# Recognition of a YolD-like protein by a helical minibinder

The target is a YolD-like protein from Bacillaceae: MIRDRGTKKWTASFMMPEHIRELKKMMNEANKQPRPVLDEMEIEEMERLLQKSLMQGTLLQVTTWKGGFFNKKVCQVVQIDLVAKTIAFQDELQSKFKTPYFNITSVTEMNSY

The starting binder has 68 residues: QSLEEQIEQIIHNFLLFIRYSIRAIIRRGREEGWSPEEVARRIRDVARQKARRYGEQIRNAIEQALNQ

Modelled complex:
């Protein structure tokens, strides 16, 4: 059924899979957001909370930025690797993940209320 | 911060983590169709793992205070 009839072929060609992929790519690029710029006080507060979580098990909401997108996780710090410049977290389902320092853009302390 | 205050903070963090974990396990169990027994098992495992970790943090805090 590839045989085509003028106008309908043009219309069908417009809706071919490569056009759909290109539209999705354009929409994805349009939704990207820049990495927020953090001042020294924000960085110091994030470092304080990350260290507190490592030492006292404080539960955090951690926001990461990567490739134009934000992600939020509820987690605690398991390890801070000063050589690799990464932080290992464990989330509320006990899954572990590592994140470069650069990707961390916000850290807030979770409350019970 | 006094030793008592440190221990109270660690206990608070432990209970908060358990609360969030229970909520997450129940939510995931509904999505995955887990039996009540599977949900209970996962909650028990989290509680045991975290009780051990936070217990170690309390022991370390006491050890530091006694060495001063």
């Amino acid at each position: 059924m590839i045989r085509d009839r003028g106008t309908k072929k043009w219309t069908a060609s417009f809706m071919m899979p490569e056009h759909i992929r290109e539209l999705k790519k354009m929409m994805n690029e349009a939704n990207k957001q820049p990495r927020p710029v953090l001042d020294e006080m924000e960085i110091e507060e994030m470092e304080r909370l990350l260290q507190k979580s490592l030492m006292q098990g404080t539960l955090l909401q951690v926001t990461t930025w990567k490739g134009g997108f934000f992600n939020k996780k509820v987690c605690q710090v398991v390890q801070i690797d000063l050589v690799a410049k990464t932080i290992a977290f464990q989330d509320e389902l006990q899954s572990k993940f590592k994140t470069p320092y650069f990707n961390i853009t916000s850290v807030t302390e979770m409350n019970s209320y | 911060q006094s030793l008592e205050e440190q221990i109270e903070q660690i206990i608070h963090n432990f209970l908060l983590f358990i609360r969030y974990s229970i909520r997450a396990i129940i939510r995931r169990g509904r999505e995955e169709g887990w039996s009540p027994e599977e949900v209970a098992r996962r909650i028990r495992d989290v509680a045991r793992q975290k009780a051990r970790r936070y217990g170690e943090q309390i022991r370390n805090a006491i050890e530091q205070a006694l060495n001063q």

The site spans a target helix ending at Gln56, the following loop through Leu59, strands bearing Gln76, Gln90 and Gln94, a loop carrying Glu92 and Leu93, and the tail from Met110 to Tyr113. The binder's first helix presents Asn13, Leu16, Phe17, Tyr20 and Ser21; its second presents Lys50, Arg53, Tyr54 and Gln57.

All structures and binding effects here are computed predictions, not measurements. Each variant is made from the current lead, the best design so far, and compared with it.

## K50Y

Introduced into the starting binder, K50Y is a predicted setback. Lys50 hydrogen-bonds to the target's Gln76 and Gln90, whereas the tyrosine variant cannot be placed reliably. A flexible amine probably suits these amides better than a rigid ring.

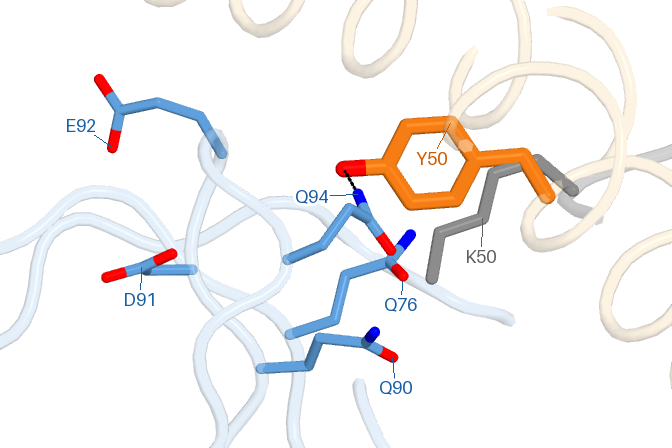
K50Y near target Gln76 and Gln90, with the old side chain gray, the new one orange and target residues blue. In every panel, a dashed line is a polar contact in that particular model; some don't hold up in repeat predictions, and the text doesn't count them.

## S21G

In the presence of S21G, predicted binding is diminished. Ser21 hydrogen-bonds to the backbone of target Glu92, and with glycine the binding geometry becomes uncertain. Losing the hydroxyl may be responsible, and glycine also tends to loosen helices.

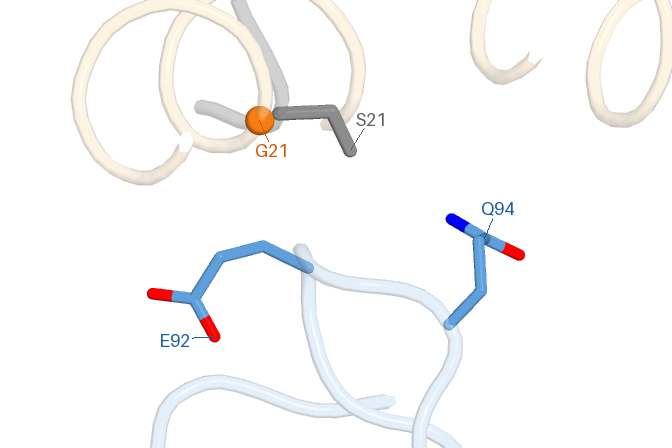
S21G beside target Glu92 and Gln94.

## Y20R and Q49D

The Y20R/Q49D variant is predicted to perform better and becomes the current lead. Tyr20 rests on the target's Leu59, Val74 and Met110. Arginine keeps Met110, forms a salt bridge with Glu92 and hydrogen-bonds to the Ser112 backbone. On the second helix, Asp49 turns a glancing contact with target Gln94 into a hydrogen bond. Either mutation could contribute.

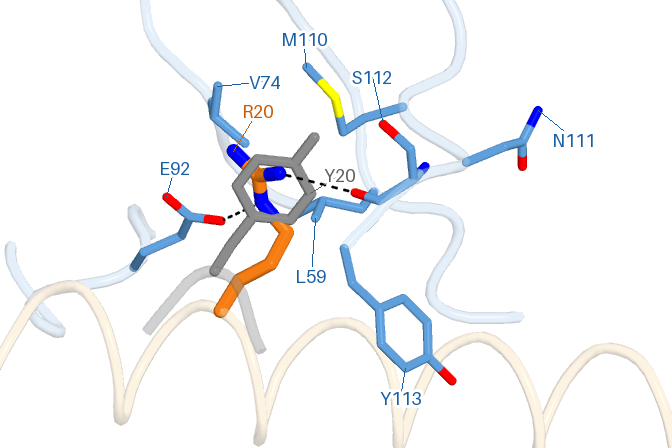
Y20R among target Leu59, Glu92, Met110 and Ser112.

## L15V and R20K

With L15V and R20K, the modelled interaction suffers greatly, and no dependable complex emerges. Leu15 only grazes target Tyr113, while Arg20 links target Glu92 and Ser112. Lysine keeps the charge but may not span both partners; valine's poor helix propensity could also matter.

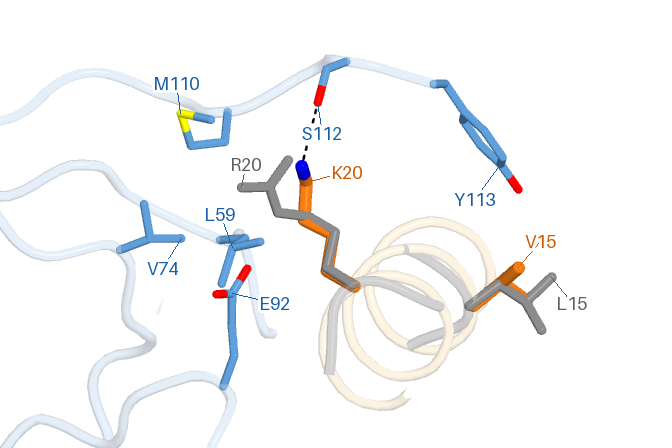
R20K and L15V, with target Glu92, Ser112 and Tyr113.

## Q6H

The Q6H variant underperforms the current lead in prediction. Histidine settles against target Gln56, which glutamine scarcely reaches, while the binder's Arg20 leaves target Met110. An added peripheral contact is no guarantee of improvement.

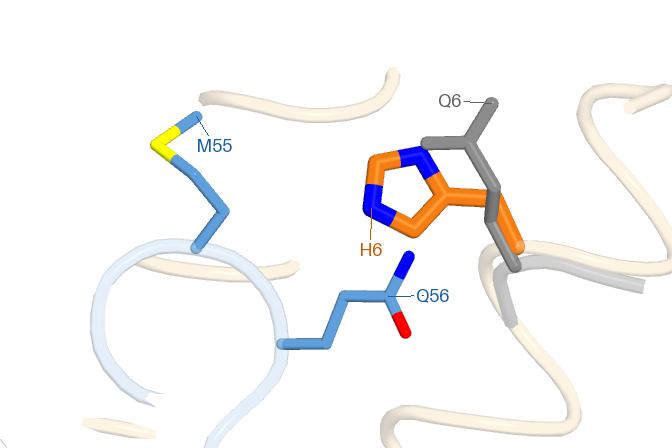
Q6H near target Met55 and Gln56.

## R19K and S21F

Should R19K and S21F be adopted, the target is expected to be held more weakly. Lys19 preserves arginine's contact with target Tyr113. Phe21 exchanges serine's hydrogen bond for packing on target Leu93, and the binder's Phe17 loses target Gln76 and Glu92. Crowding by the new ring is a plausible cause.

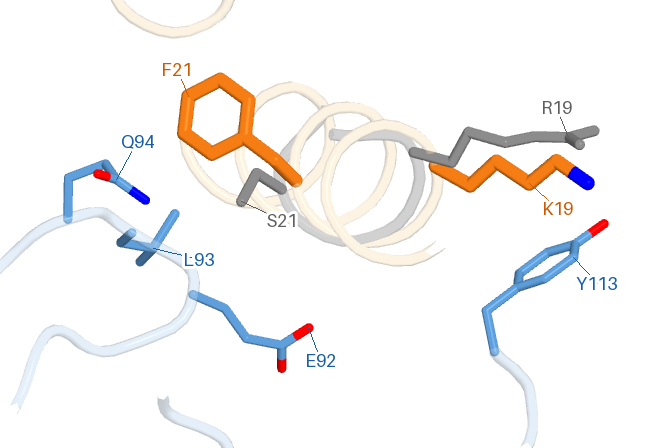
S21F and R19K, with target Glu92, Leu93 and Tyr113.

## S21H

S21H is a large predicted setback, leaving no trustworthy binding arrangement. Histidine can donate a hydrogen bond, but is probably too bulky to do so where serine meets target Glu92. Together with glycine and phenylalanine, it suggests that this position needs both smallness and polarity.

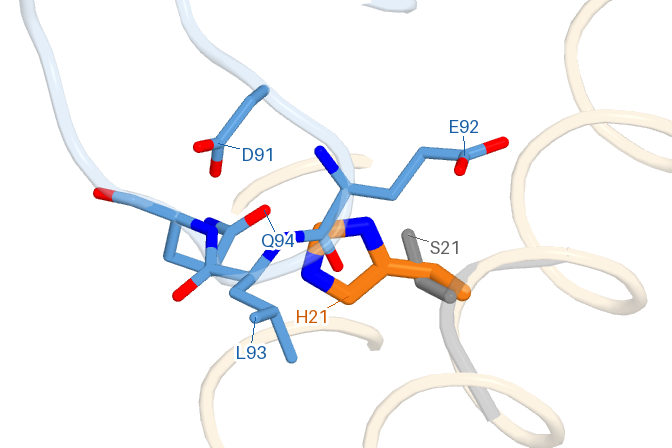
S21H laid onto the earlier design's pose, beside target Glu92 and Gln94.

## L16F and R53V

With L16F and R53V present, modelled binding appears diminished. Phe16 stays on target Leu59 and gains Met110, but loses leucine's contacts with Ser112 and Tyr113. Val53, short and nonpolar, gives up arginine's hydrogen bonds to target Gln76 and the Val77 backbone. Their separate costs are unknown.

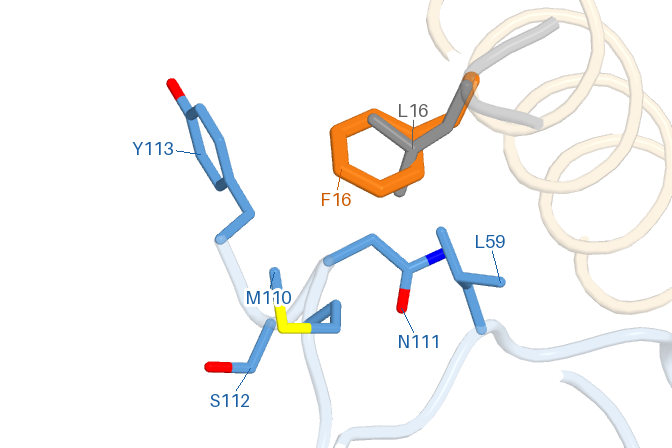
L16F among target Leu59, Met110 and Tyr113.

## E8R and E56R

The E8R/E56R variant performs better in the calculation and becomes the current lead. Neither position contacts the target steadily before or after. The binder's Arg53 gains hydrogen bonds to the backbone of target Ser53 and Leu54, but direct contacts do not explain how these charge reversals help.

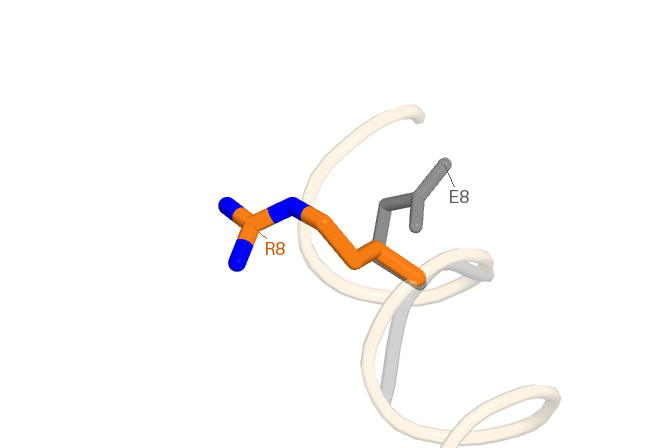
E8R, with no target residue close enough to be drawn.

## K50L and R53F

Under K50L and R53F, the predicted interaction suffers severely. Leu50 only brushes the target glutamines that lysine bonds to. Phe53 lies against target Gln76 but forms none of arginine's hydrogen bonds. This polar patch seems poorly served by hydrocarbon.

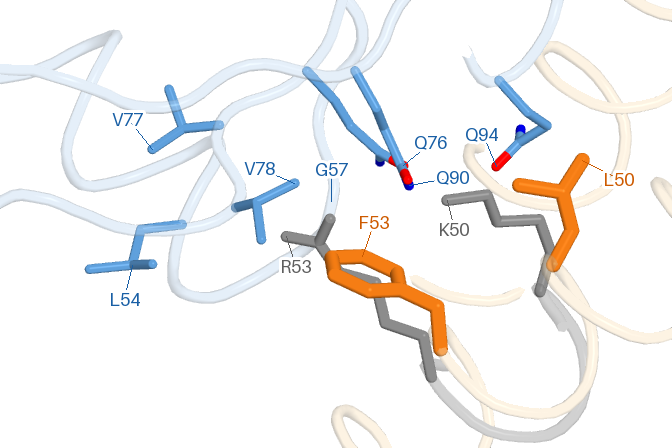
R53F and K50L facing target Gln76, Val77 and Gln90.

## Q57F

Q57F is predicted to outperform the current lead and is carried forward. Glutamine hydrogen-bonds to the backbone of target Leu54 and touches Met55 and Gln56. Phenylalanine forfeits that bond but extends the packing to target Gly57. A broad ring probably covers this helix end well, as glycine leaves the backbone exposed.

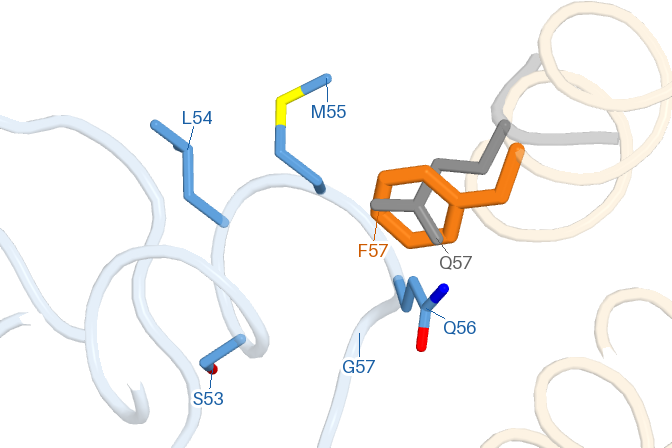
Q57F against target Met55, Gln56 and Gly57.

## K50L and F57N

Adopting K50L and F57N is expected to weaken the hold on the target greatly. Leu50 loses lysine's hydrogen bonds to target Gln76, Gln90 and Gln94. Asn57 bonds to the target's Leu54 backbone but abandons the surface the ring covers. Either loss could account for the result.

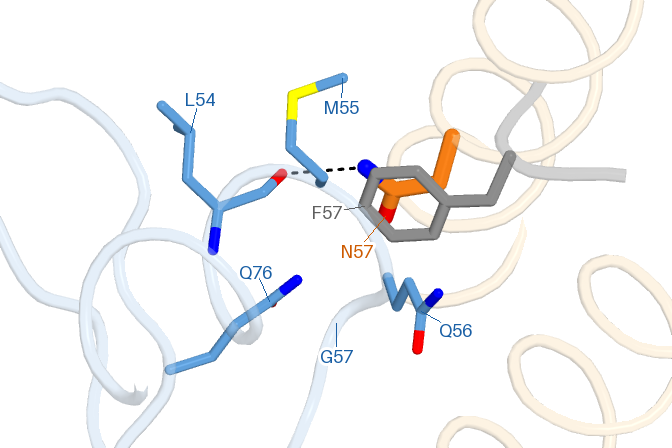
F57N near target Leu54, Met55 and Gln56.

## N13L and S21F

Together, N13L and S21F are a major predicted setback, and the variant has no credible docked position. Leucine cannot reproduce Asn13's hydrogen bond to the backbone of target Gln56, nor phenylalanine Ser21's bonds to target Glu92 and Gln94. The first helix presumably loses separate polar anchors at once.

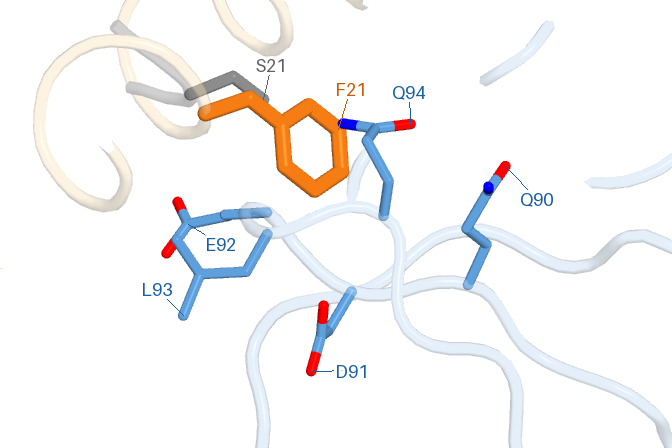
S21F laid onto the earlier design's pose, near target Glu92 and Gln94.

## A24Q and F57V

In the presence of A24Q and F57V, predicted binding declines. Gln24 adds target Glu92 to alanine's contact with Leu93, while Val57 retains only target Gln56. Like glutamine and asparagine, valine covers less of the helix end than phenylalanine, which may explain the decline.

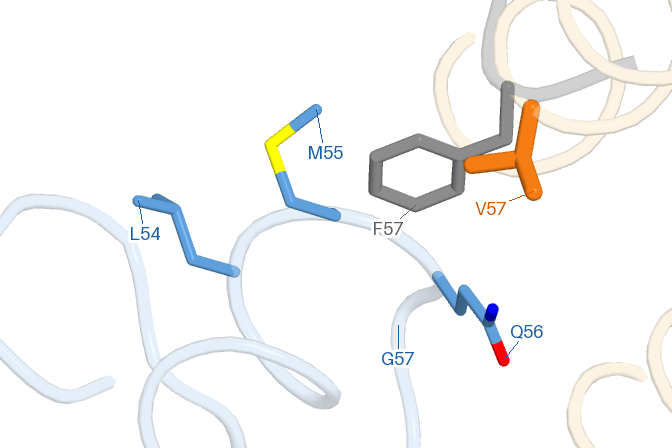
F57V beside target Met55, Gln56 and Gly57.

## F17H and A24R

The F17H/A24R variant is predicted to perform far worse. His17 keeps target Leu59 and hydrogen-bonds to Gln76, but loses phenylalanine's packing on Glu92. Arg24 forms a salt bridge with that glutamate, which alanine cannot. The new polar bonds may not repay making a central hydrophobic contact more polar.

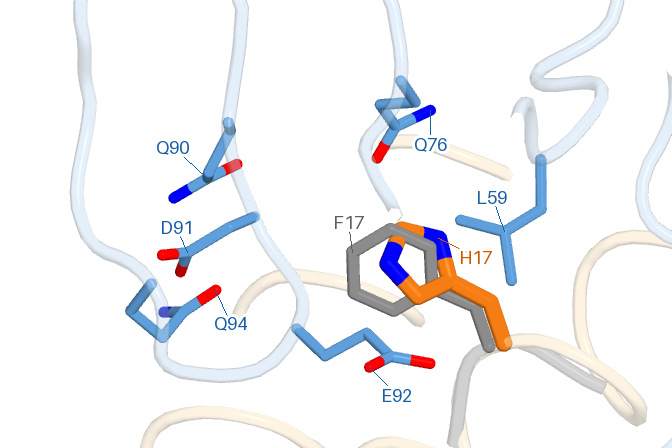
F17H among target Leu59, Gln76 and Glu92.

## L16A and I25A

With L16A and I25A, the computed interaction suffers heavily. Ala16 no longer reaches the target's Leu59, Ser112 or Tyr113, and the binder's Arg19 also loses Tyr113. Position 25 only skims target Leu93 in either form, so the lost leucine packing is the likelier cause.

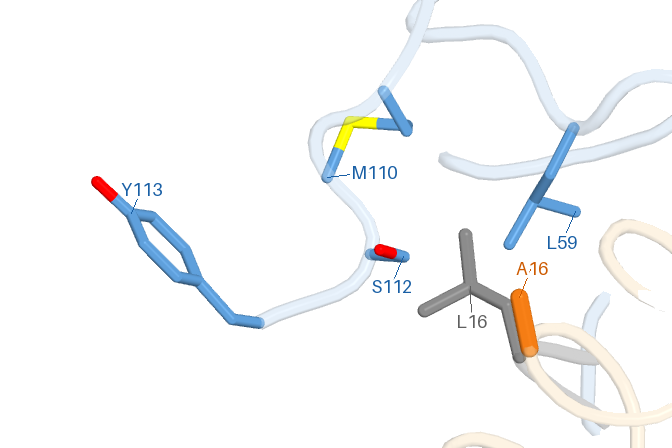
L16A near target Leu59, Ser112 and Tyr113.

## I18L and R19F

The I18L/R19F variant is predicted to outperform the current lead and replaces it. Position 18 makes no lasting target contact either way. Phe19, like arginine before it, lies against target Tyr113. Aromatic pairing may suit that tyrosine, though leucine could also help by stabilizing the helix.

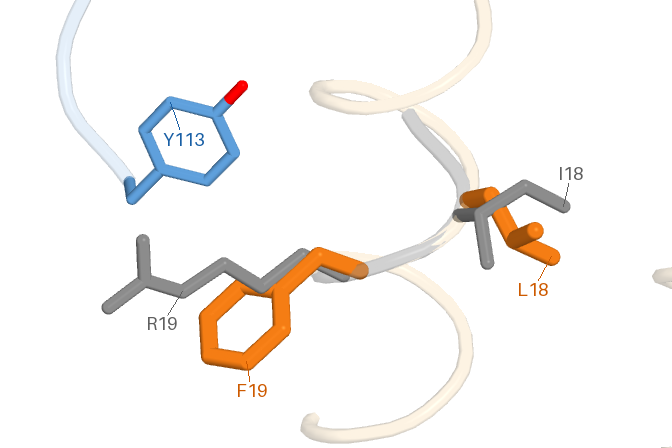
R19F and I18L, with target Tyr113.

## A24P and R53K

Should A24P and R53K be adopted, the target is expected to be held far more weakly. Lys53 keeps arginine's hydrogen bonds to target Gln76 and Gln90, while Pro24 keeps target Leu93 but loses Glu92. Proline lacks a backbone NH and probably distorts the first helix, although its effect is not isolated.

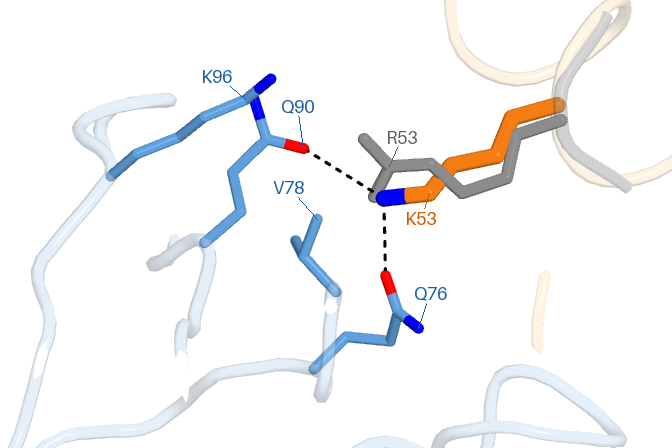
R53K near target Gln76, Gln90 and Lys96.

## The final design

The best design carries E8R, I18L, R19F, Y20R, Q49D, E56R and Q57F. It is predicted to bind far better than the starting binder, with a confidently modelled interface.

Its sequence is: QSLEEQIRQIIHNFLLFLFRSIRAIIRRGREEGWSPEEVARRIRDVARDKARRYGRFIRNAIEQALNQ

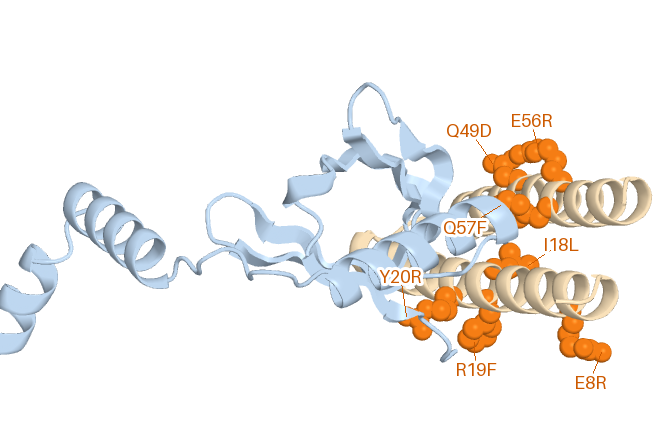
The final complex, with the target pale blue, the binder pale orange and side chains that differ from the start as orange spheres.

## What the target wants

The predictions favor hydrophobic packing by the binder's Leu16 and Phe17 over target Leu59, flanked by polar anchors: Asn13 at the target's Gln56 backbone, Arg20 between Glu92 and Ser112, and a small serine at position 21 near Gln94. On the second helix, they favor the long hydrogen-bond donors Lys50 and Arg53 facing the target's glutamines.

At the edges, they favor phenylalanine at binder position 57 over target Met55 to Gly57 and, less certainly, at position 19 against target Tyr113. Alanine suffices at position 24.

They disfavor rings or glycine at binder position 21, nonpolar residues at 50 and 53, smaller side chains at 16 and 57, and proline within the first helix. Several of these preferences rest on paired mutations and remain inferences.